Exploring a minibinder for a cupin protein, variant by variant

The target is a cupin domain-containing protein from Actinomycetota.

Target sequence: MHVSKADVPPTLPGFAARAVGDLPTLWEGFAKLVGVGLDITAFGVNIMDLPPDYATTPHDESETGQQELYVALRGAGAVVIDGERHRLDGEHLVAVDAGTGRVLSSGPEGLRVLCIGGVPGGVYERPAWTSDA

Starting minibinder sequence: QEFSEEDLTEEEIKLLQEMAQDFEKIKKDPEKLNDYVKNLSFEGIQVLQKFAIKISKEHSGSISEAEFYYVLLQLIDALDKFIFKK

Predicted structure:
Amino acid sequence: MHVSKADVPPTLPGFAARAVGDLPTLWEGFAKLVGVGLDITAFGVNIMDLPPDYATTPHDESETGQQELYVALRGAGAVVIDGERHRLDGEHLVAVDAGTGRVLSSGPEGLRVLCIGGVPGGVYERPAWTSDA
Amino acid sequence: QEFSEEDLTEEEIKLLQEMAQDFEKIKKDPEKLNDYVKNLSFEGIQVLQKFAIKISKEHSGSISEAEFYYVLLQLIDALDKFIFKK
Repeated sequence: MHVSKADVPPTLPGFAARAVGDLPTLWEGFAKLVGVGLDITAFGVNIMDLPPDYATTPHDESETGQQELYVALRGAGAVVIDGERHRLDGEHLVAVDAGTGRVLSSGPEGLRVLCIGGVPGGVYERPAWTSDA
Repeated sequence: QEFSEEDLTEEEIKLLQEMAQDFEKIKKDPEKLNDYVKNLSFEGIQVLQKFAIKISKEHSGSISEAEFYYVLLQLIDALDKFIFKK
């Protein structure tokens, strides 16, 4: 799945707006490519739809240097850090520094999570794998 | 003893074996690797993540000697670069 340059308007009128359902996706909608779909070049942003009672692999962002903010858009779960659960839902936010290992975990209703990343004081560059074929 | 997450089902193990075989054929070609990872089924990434969690808890630096485990670890590393990087 590739986003071609021909699908992006050559000159934007200062905004982009799309329904989540119209975003490019990977893995049958598990990952929704917000930054690609809205042509955001200032920071990284994707949506992940975690099924009920799911956990990601542990990871950190040491390679990118990205600080991340997690925002629950639907459902609830947690960000697990050093074995401790930090609630993530409509009233609770979690931010994680690049070097901190974390797991995203969803509750019994699943979790749609917005993941925003940026390098403190740095310039954002979109991942190479998002380029056209 | 301190044990365990969900065990992999026979179907999940078969899927992992197929993925390891497919990945092995293309892992040295960056464009084919990119396409392979982008086109994994959702079921495939769930099983890979389940496998990664299981081995990270059972093997603190010591991995099973089965050849397909090494191939799967390489595939998991490639997948992580797509799932978490934004």

Every structure and outcome here comes from computer prediction, with no laboratory measurement behind it.

In the starting binder, Ile53 rests against target Thr57, and Phe84 against target Thr56 and His59. What happens with the mutations I53L and F84S?

Result: Predicted affinity is lower, and the starting design remains the incumbent, the best so far. The variant cannot be placed reliably on the target. Losing the large Phe84 ring is a plausible cause, though the mutations are not separated.

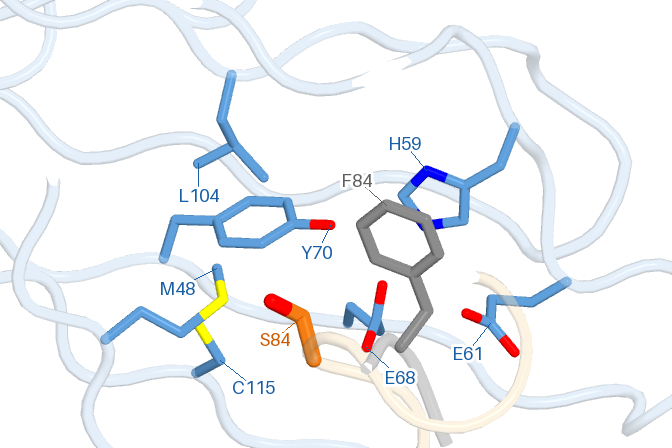
F84S near target Met48, His59 and Glu61, with the old side chain gray, the new one orange and target residues blue. These views use one predicted model apiece and draw its polar contacts as dashes; only those that persist from model to model count as bonds in the text.

Binder Phe82 touches target Trp27 and Trp129. Binder Lys86 meets target Gly44, Cys115 and Ile116, forms a salt bridge with Glu68, and hydrogen-bonds through its backbone to Tyr124. How does I53L fare alongside F82I and K86N?

Result: The trio is predicted to strengthen binding and becomes the incumbent. Leu53 and Ile82 keep their predecessors' partners, and binder Ile83 gains target Phe30. Asn86 gives up Ile116 and the salt bridge but hydrogen-bonds to target Asn46 and Glu68. A short amide may suit this polar site, although the credit cannot be divided.

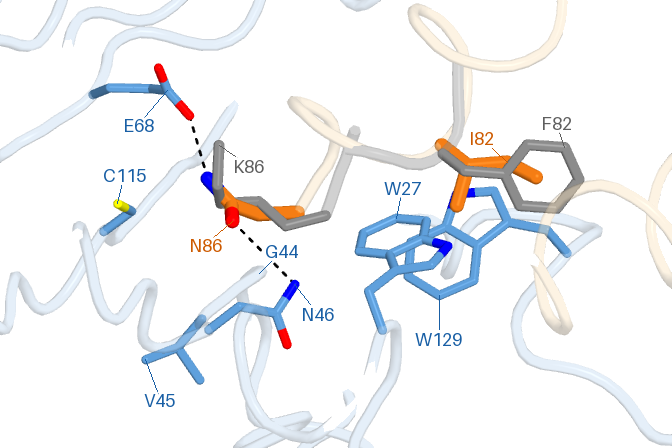
K86N and F82I with target Trp27, Asn46, Glu68 and Trp129.

Binder Ile83 now lies against target Trp27 and Phe30, Phe84 against target Thr56 and His59, and Asn86 bonds to target Asn46 and Glu68. What do I83R, F84T and N86G do?

Result: Predicted affinity falls sharply, and no dependable bound structure emerges. The variant brings charge to an aromatic patch, removes a ring and deletes a hydrogen-bonding side chain. Any of these could be responsible.

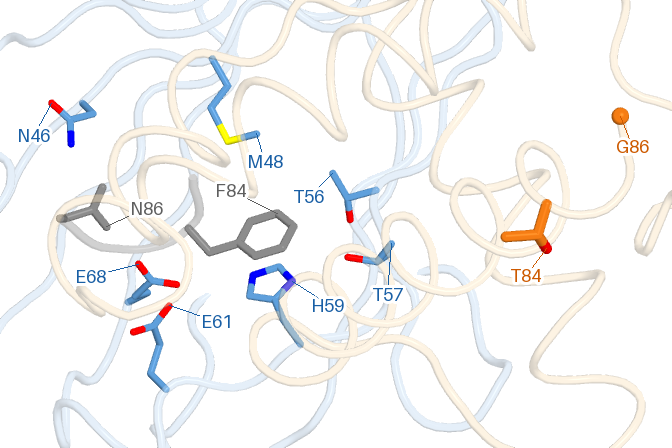
N86G and F84T, overlaid on the earlier design's pose, with target Asn46, Thr56, His59 and Glu68.

Binder Gln46 leans on target Tyr54. What is the effect of Q46T alone?

Result: Predicted affinity is higher, so Thr46 joins the incumbent. It keeps the contact with Tyr54 and adds a hydrogen bond to it. Binder Phe42 also reaches Tyr54, Gln49 bonds to the backbone of target Thr57, and Lys85 pairs with target Glu63, while Leu53 leaves Thr57. Threonine's compact combination of hydroxyl and methyl probably fits the tyrosine more closely.

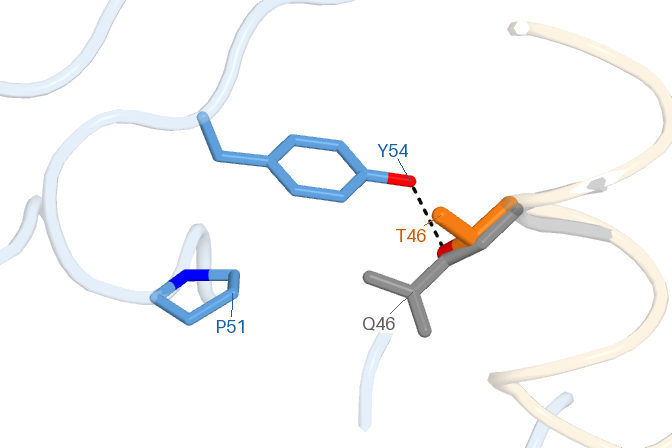
Q46T beside target Pro51 and Tyr54.

Binder Ser41 only grazes target Trp27 and Glu28, Thr46 bonds to target Tyr54, and Lys85 meets target Glu63 and Thr64. How does the binder respond to S41D, T46N and K85M?

Result: The variant is predicted to weaken binding greatly. Asn46 hardly reaches Tyr54, and binder Phe42 loses that residue too. Met85 shifts to target Asn46, Pro127 and Trp129, with no salt bridge. The loosened hold on Tyr54 may matter, as may placing acidic Asp41 near target Glu28.

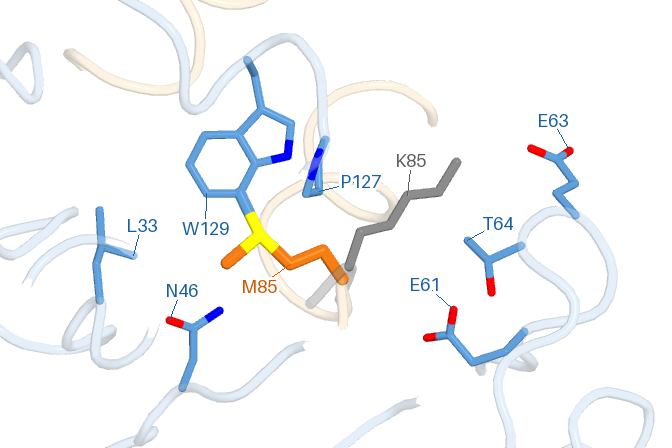
K85M with target Asn46, Glu63, Thr64, Pro127 and Trp129.

Binder Gln1 has no lasting contact with the target, while Ala52 touches target Thr57. What follows from Q1E and A52W?

Result: Predicted affinity is much lower, and the binder's placement becomes uncertain. A bulky tryptophan may not fit where alanine meets the target, but Q1E is not tested separately.

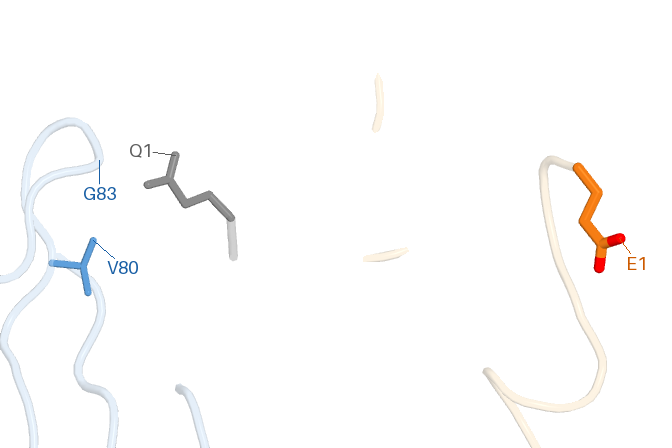
Q1E, overlaid on the earlier design's pose, with target Val80 and Gly83.

Binder Ser4, in the N-terminal loop, makes no consistent contact with the target. What does S4Y do?

Result: This mutation is predicted to strengthen binding and is carried forward. Tyr4 finds no regular partner either, and the salt bridge from binder Lys85 to target Glu63 disappears. The contacts do not explain the gain.

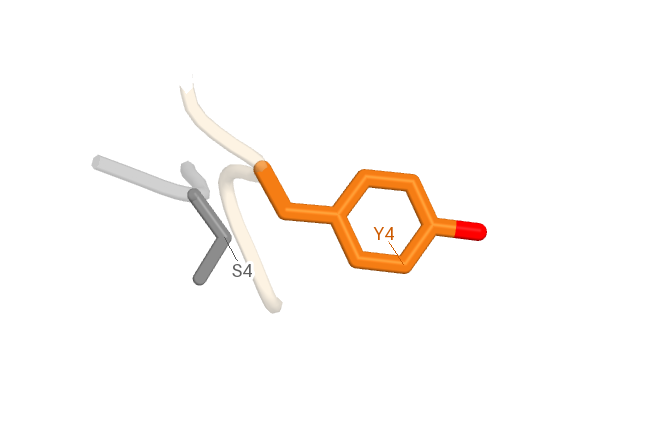
S4Y, with no target residue near enough to draw.

Binder Phe42 sits among target Glu28, Phe30, Pro51 and Tyr54, with a backbone hydrogen bond to Glu28. Binder Ser41 brushes target Trp27 and Glu28, and Leu79 rests on Trp27. Where do S41D, F42I and L79V lead?

Result: There is a large drop in predicted affinity, with no trustworthy pose. The smaller side chains at 42 and 79 may leave gaps against the target's rings. S41D has now appeared in two much weaker variants, but never alone.

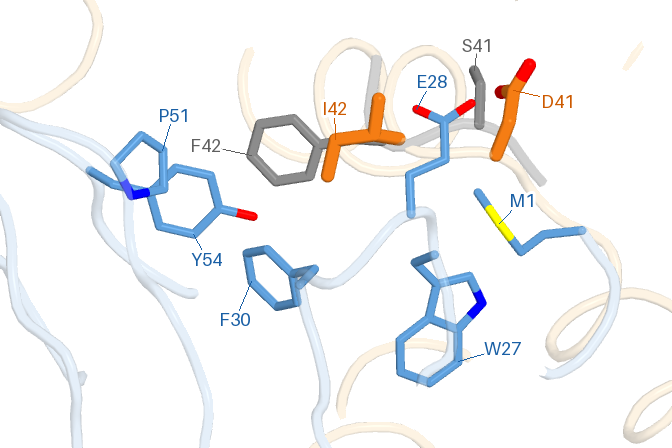
F42I and S41D with target Trp27, Glu28, Phe30, Pro51 and Tyr54.

Binder Asp80 hydrogen-bonds to target Thr57, and Lys85 touches target Thr64. What if D80N and K85Q replace both charges with amides?

Result: Predicted affinity rises, making this variant the incumbent. Asn80 preserves the hydrogen bond, Gln85 keeps Thr64 and adds target Pro127, and binder Asn34 reaches target Trp129. Neither old residue was in a salt bridge, so neutral groups may serve equally well while shedding water more easily. Either mutation could account for the gain.

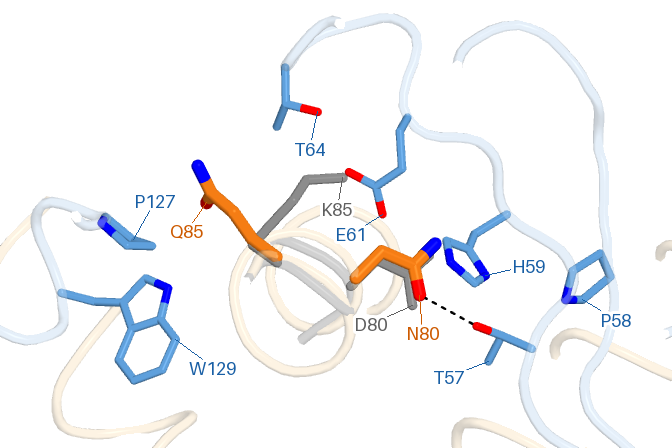
K85Q and D80N with target Thr57, Thr64 and Pro127.

In this incumbent, binder Phe3 lies against target Tyr54 and Ala55, and Leu53 against target Ala55, Thr56, Pro58 and Val103. How do F3L and L53A compare?

Result: Together they are predicted to weaken binding. Leu3 retains only Ala55, and Ala53 loses touch with the target. Binder Tyr4 gains a hydrogen bond to the Ala55 backbone, but other contacts go, including a salt bridge from binder Lys81 to target Glu63. Reduced nonpolar coverage is the likely cost.

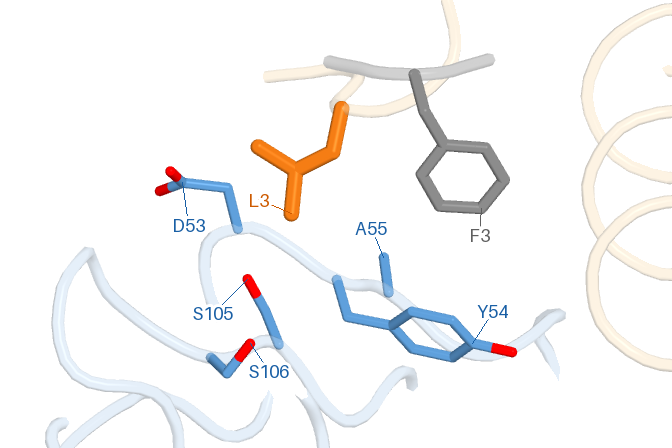
F3L, with the old binder overlaid on the new pose, near target Asp53, Tyr54 and Ala55.

Binder Leu79 rests on the ring of target Trp27. What comes of L79R alone?

Result: Predicted affinity is far lower, and no reliable complex is modelled. Arginine can stack on tryptophan, but here its length and charge probably disrupt a closely fitted nonpolar patch or the binder's own packing.

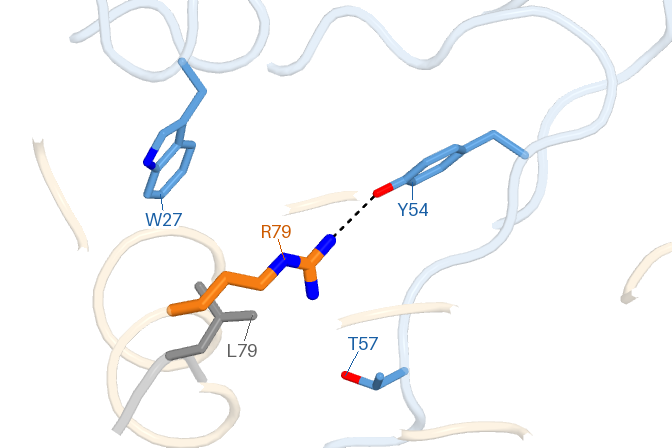
L79R with target Trp27, Tyr54 and Thr57.

Binder Ile45 touches target Trp27 and Phe30, while Gly61 has no regular target partner. What do I45L and G61S bring?

Result: Predicted affinity is essentially unchanged, and the incumbent stays. Leu45 meets the same rings and Ser61 remains unengaged, so a similar hydrophobic side chain seems acceptable at 45. Binder Leu79 loses Trp27 and Lys81 loses its backbone bond to target Trp129, without an evident net penalty.

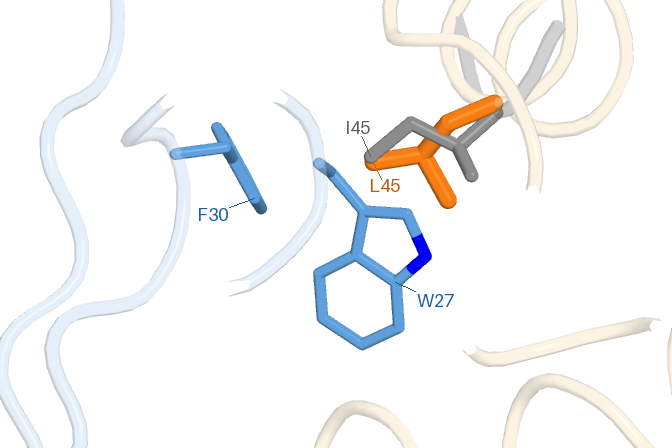
I45L against target Trp27 and Phe30.

Binder Asn34 touches target Trp129, Ala52 touches target Thr57, and Asn86 hydrogen-bonds to target Asn46, Glu68 and Tyr124. What happens with N34L, A52Y and N86M?

Result: The combination is predicted to weaken binding substantially. Leu34 scarcely meets Trp129, and Met86 retains only a contact with target Asn46, without hydrogen bonds. Tyr52 still touches Thr57, but binder Gln49 loses its bond to that residue's backbone and Leu53 leaves target Ala55 and Thr56. Lost polar anchoring and crowding at 52 could both contribute.

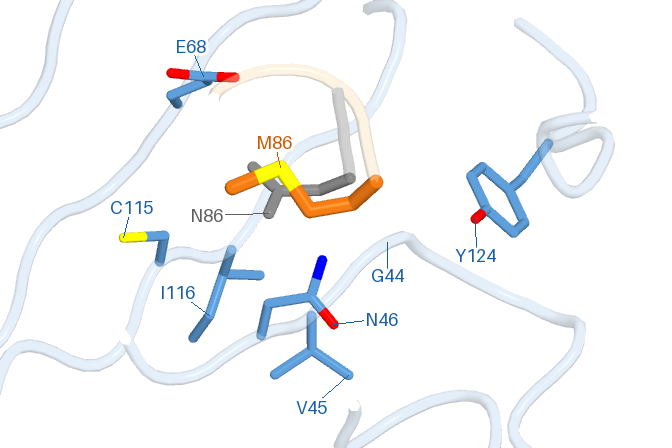
N86M with target Gly44, Asn46, Glu68, Cys115 and Tyr124.

Binder Val47 has no persistent target contact, and Ala52 sits against target Thr57. What about V47A and A52G?

Result: Predicted affinity goes down. Ala47 stays clear of the target, while Gly52 only skims Thr57 and Pro58. Binder Gln49 loses its packing against Thr57 and Asn80 its hydrogen bond there, although Ile76 moves in. Glycine removes a methyl contact and tends to destabilize helices, which may explain the loss, but V47A could share the blame.

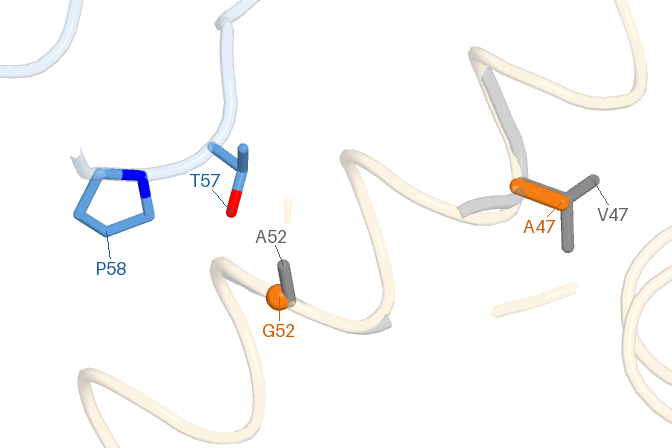
A52G and V47A with target Thr57 and Pro58.

Binder Leu53 covers target Ala55, Thr56, Pro58 and Val103. How does L53Q, with a polar side chain of similar size, fare?

Result: The mutation is predicted to weaken binding. Gln53 hydrogen-bonds to the backbone of Ala55 and Thr56 but gives up leucine's packing. This largely nonpolar surface apparently rewards hydrophobic cover more than added hydrogen bonds.

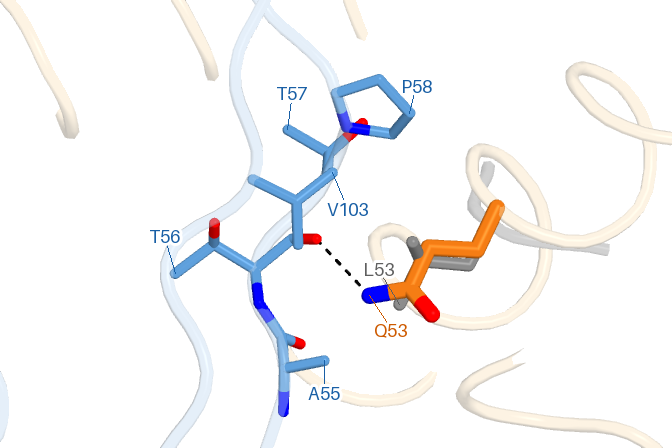
L53Q with target Ala55, Thr56, Pro58 and Val103.

Binder Phe3 meets target Tyr54 and Ala55, and Ile83 spans target Trp27 and Phe30. What is the effect of F3H and I83V?

Result: Predicted affinity is lower than the incumbent's. His3 disengages, Val83 reaches only Trp27, and binder Gln85 loses target Pro127. A more polar ring and a shorter side chain probably both cover less nonpolar surface, though their effects are not separated.

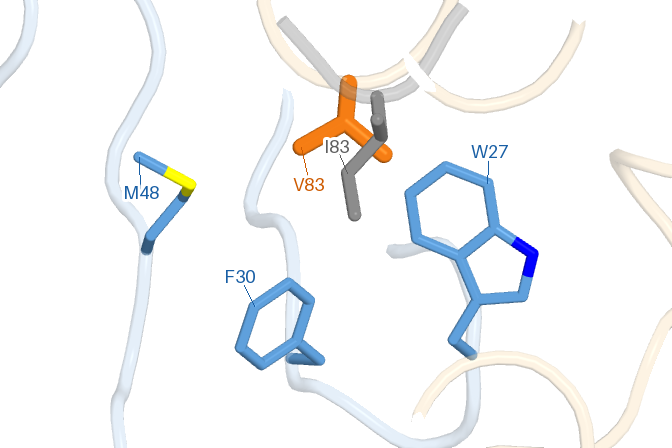
I83V with target Trp27, Phe30 and Met48.

Binder Ala52 touches target Thr57, and Ser56 just brushes target Pro58. What do A52S and S56T change?

Result: The pair is predicted to weaken binding. Both new residues keep the same partners, so the contacts offer no explanation. Serine and threonine generally favor helices less than alanine does, and A52S could matter for that reason.

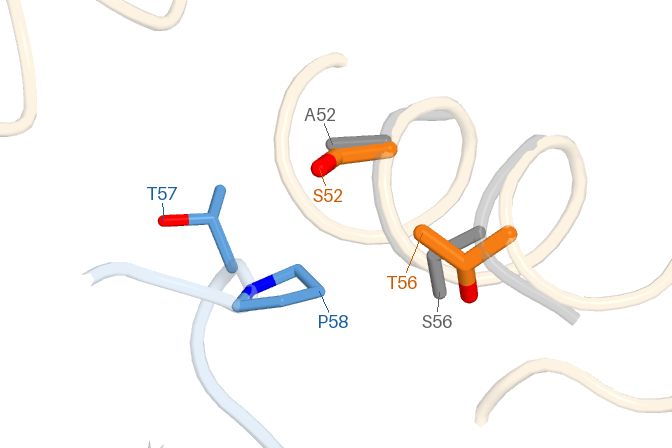
A52S and S56T with target Thr57 and Pro58.

The best design overall is the incumbent carrying S4Y, Q46T, I53L, D80N, F82I, K85Q and K86N. Its predicted affinity is far higher than the starting design's, and its interface is modelled with confidence.

Final sequence: QEFYEEDLTEEEIKLLQEMAQDFEKIKKDPEKLNDYVKNLSFEGITVLQKFALKISKEHSGSISEAEFYYVLLQLIDALNKIIFQN

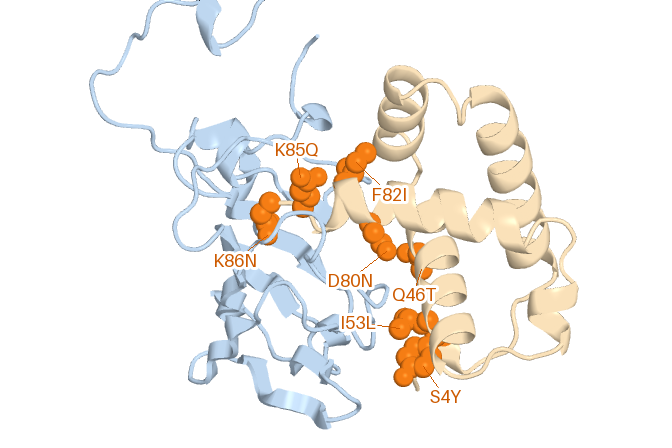
The final complex, with the target pale blue, the binder pale orange and side chains that differ from the start as orange spheres.

The predictions favor hydrophobic cover for target Trp27, Phe30 and Trp129, supplied by binder Phe42, Ile45, Leu79, Ile82 and Ile83. Leucine also appears acceptable at 45. Along the target stretch from Tyr54 to His59, they favor phenylalanine at binder positions 3 and 84, threonine at 46, alanine at 52 and leucine at 53, with Gln49 and Asn80 providing hydrogen bonds. At the binder's C-terminus, the favored design uses neutral amides: Gln85 against target Thr64 and Pro127, and Asn86 bonded to target Asn46 and Glu68. Tyrosine at binder position 4 is favored for reasons that remain unclear.

The clearest things to avoid in the binder, each tested alone, are arginine at 79 and glutamine at 53. Combined mutations also argue, less firmly, against replacing Ala52, Phe3, Phe42, Ile83 or Phe84, putting aspartate at 41, or removing the hydrogen-bonding side chain at 86.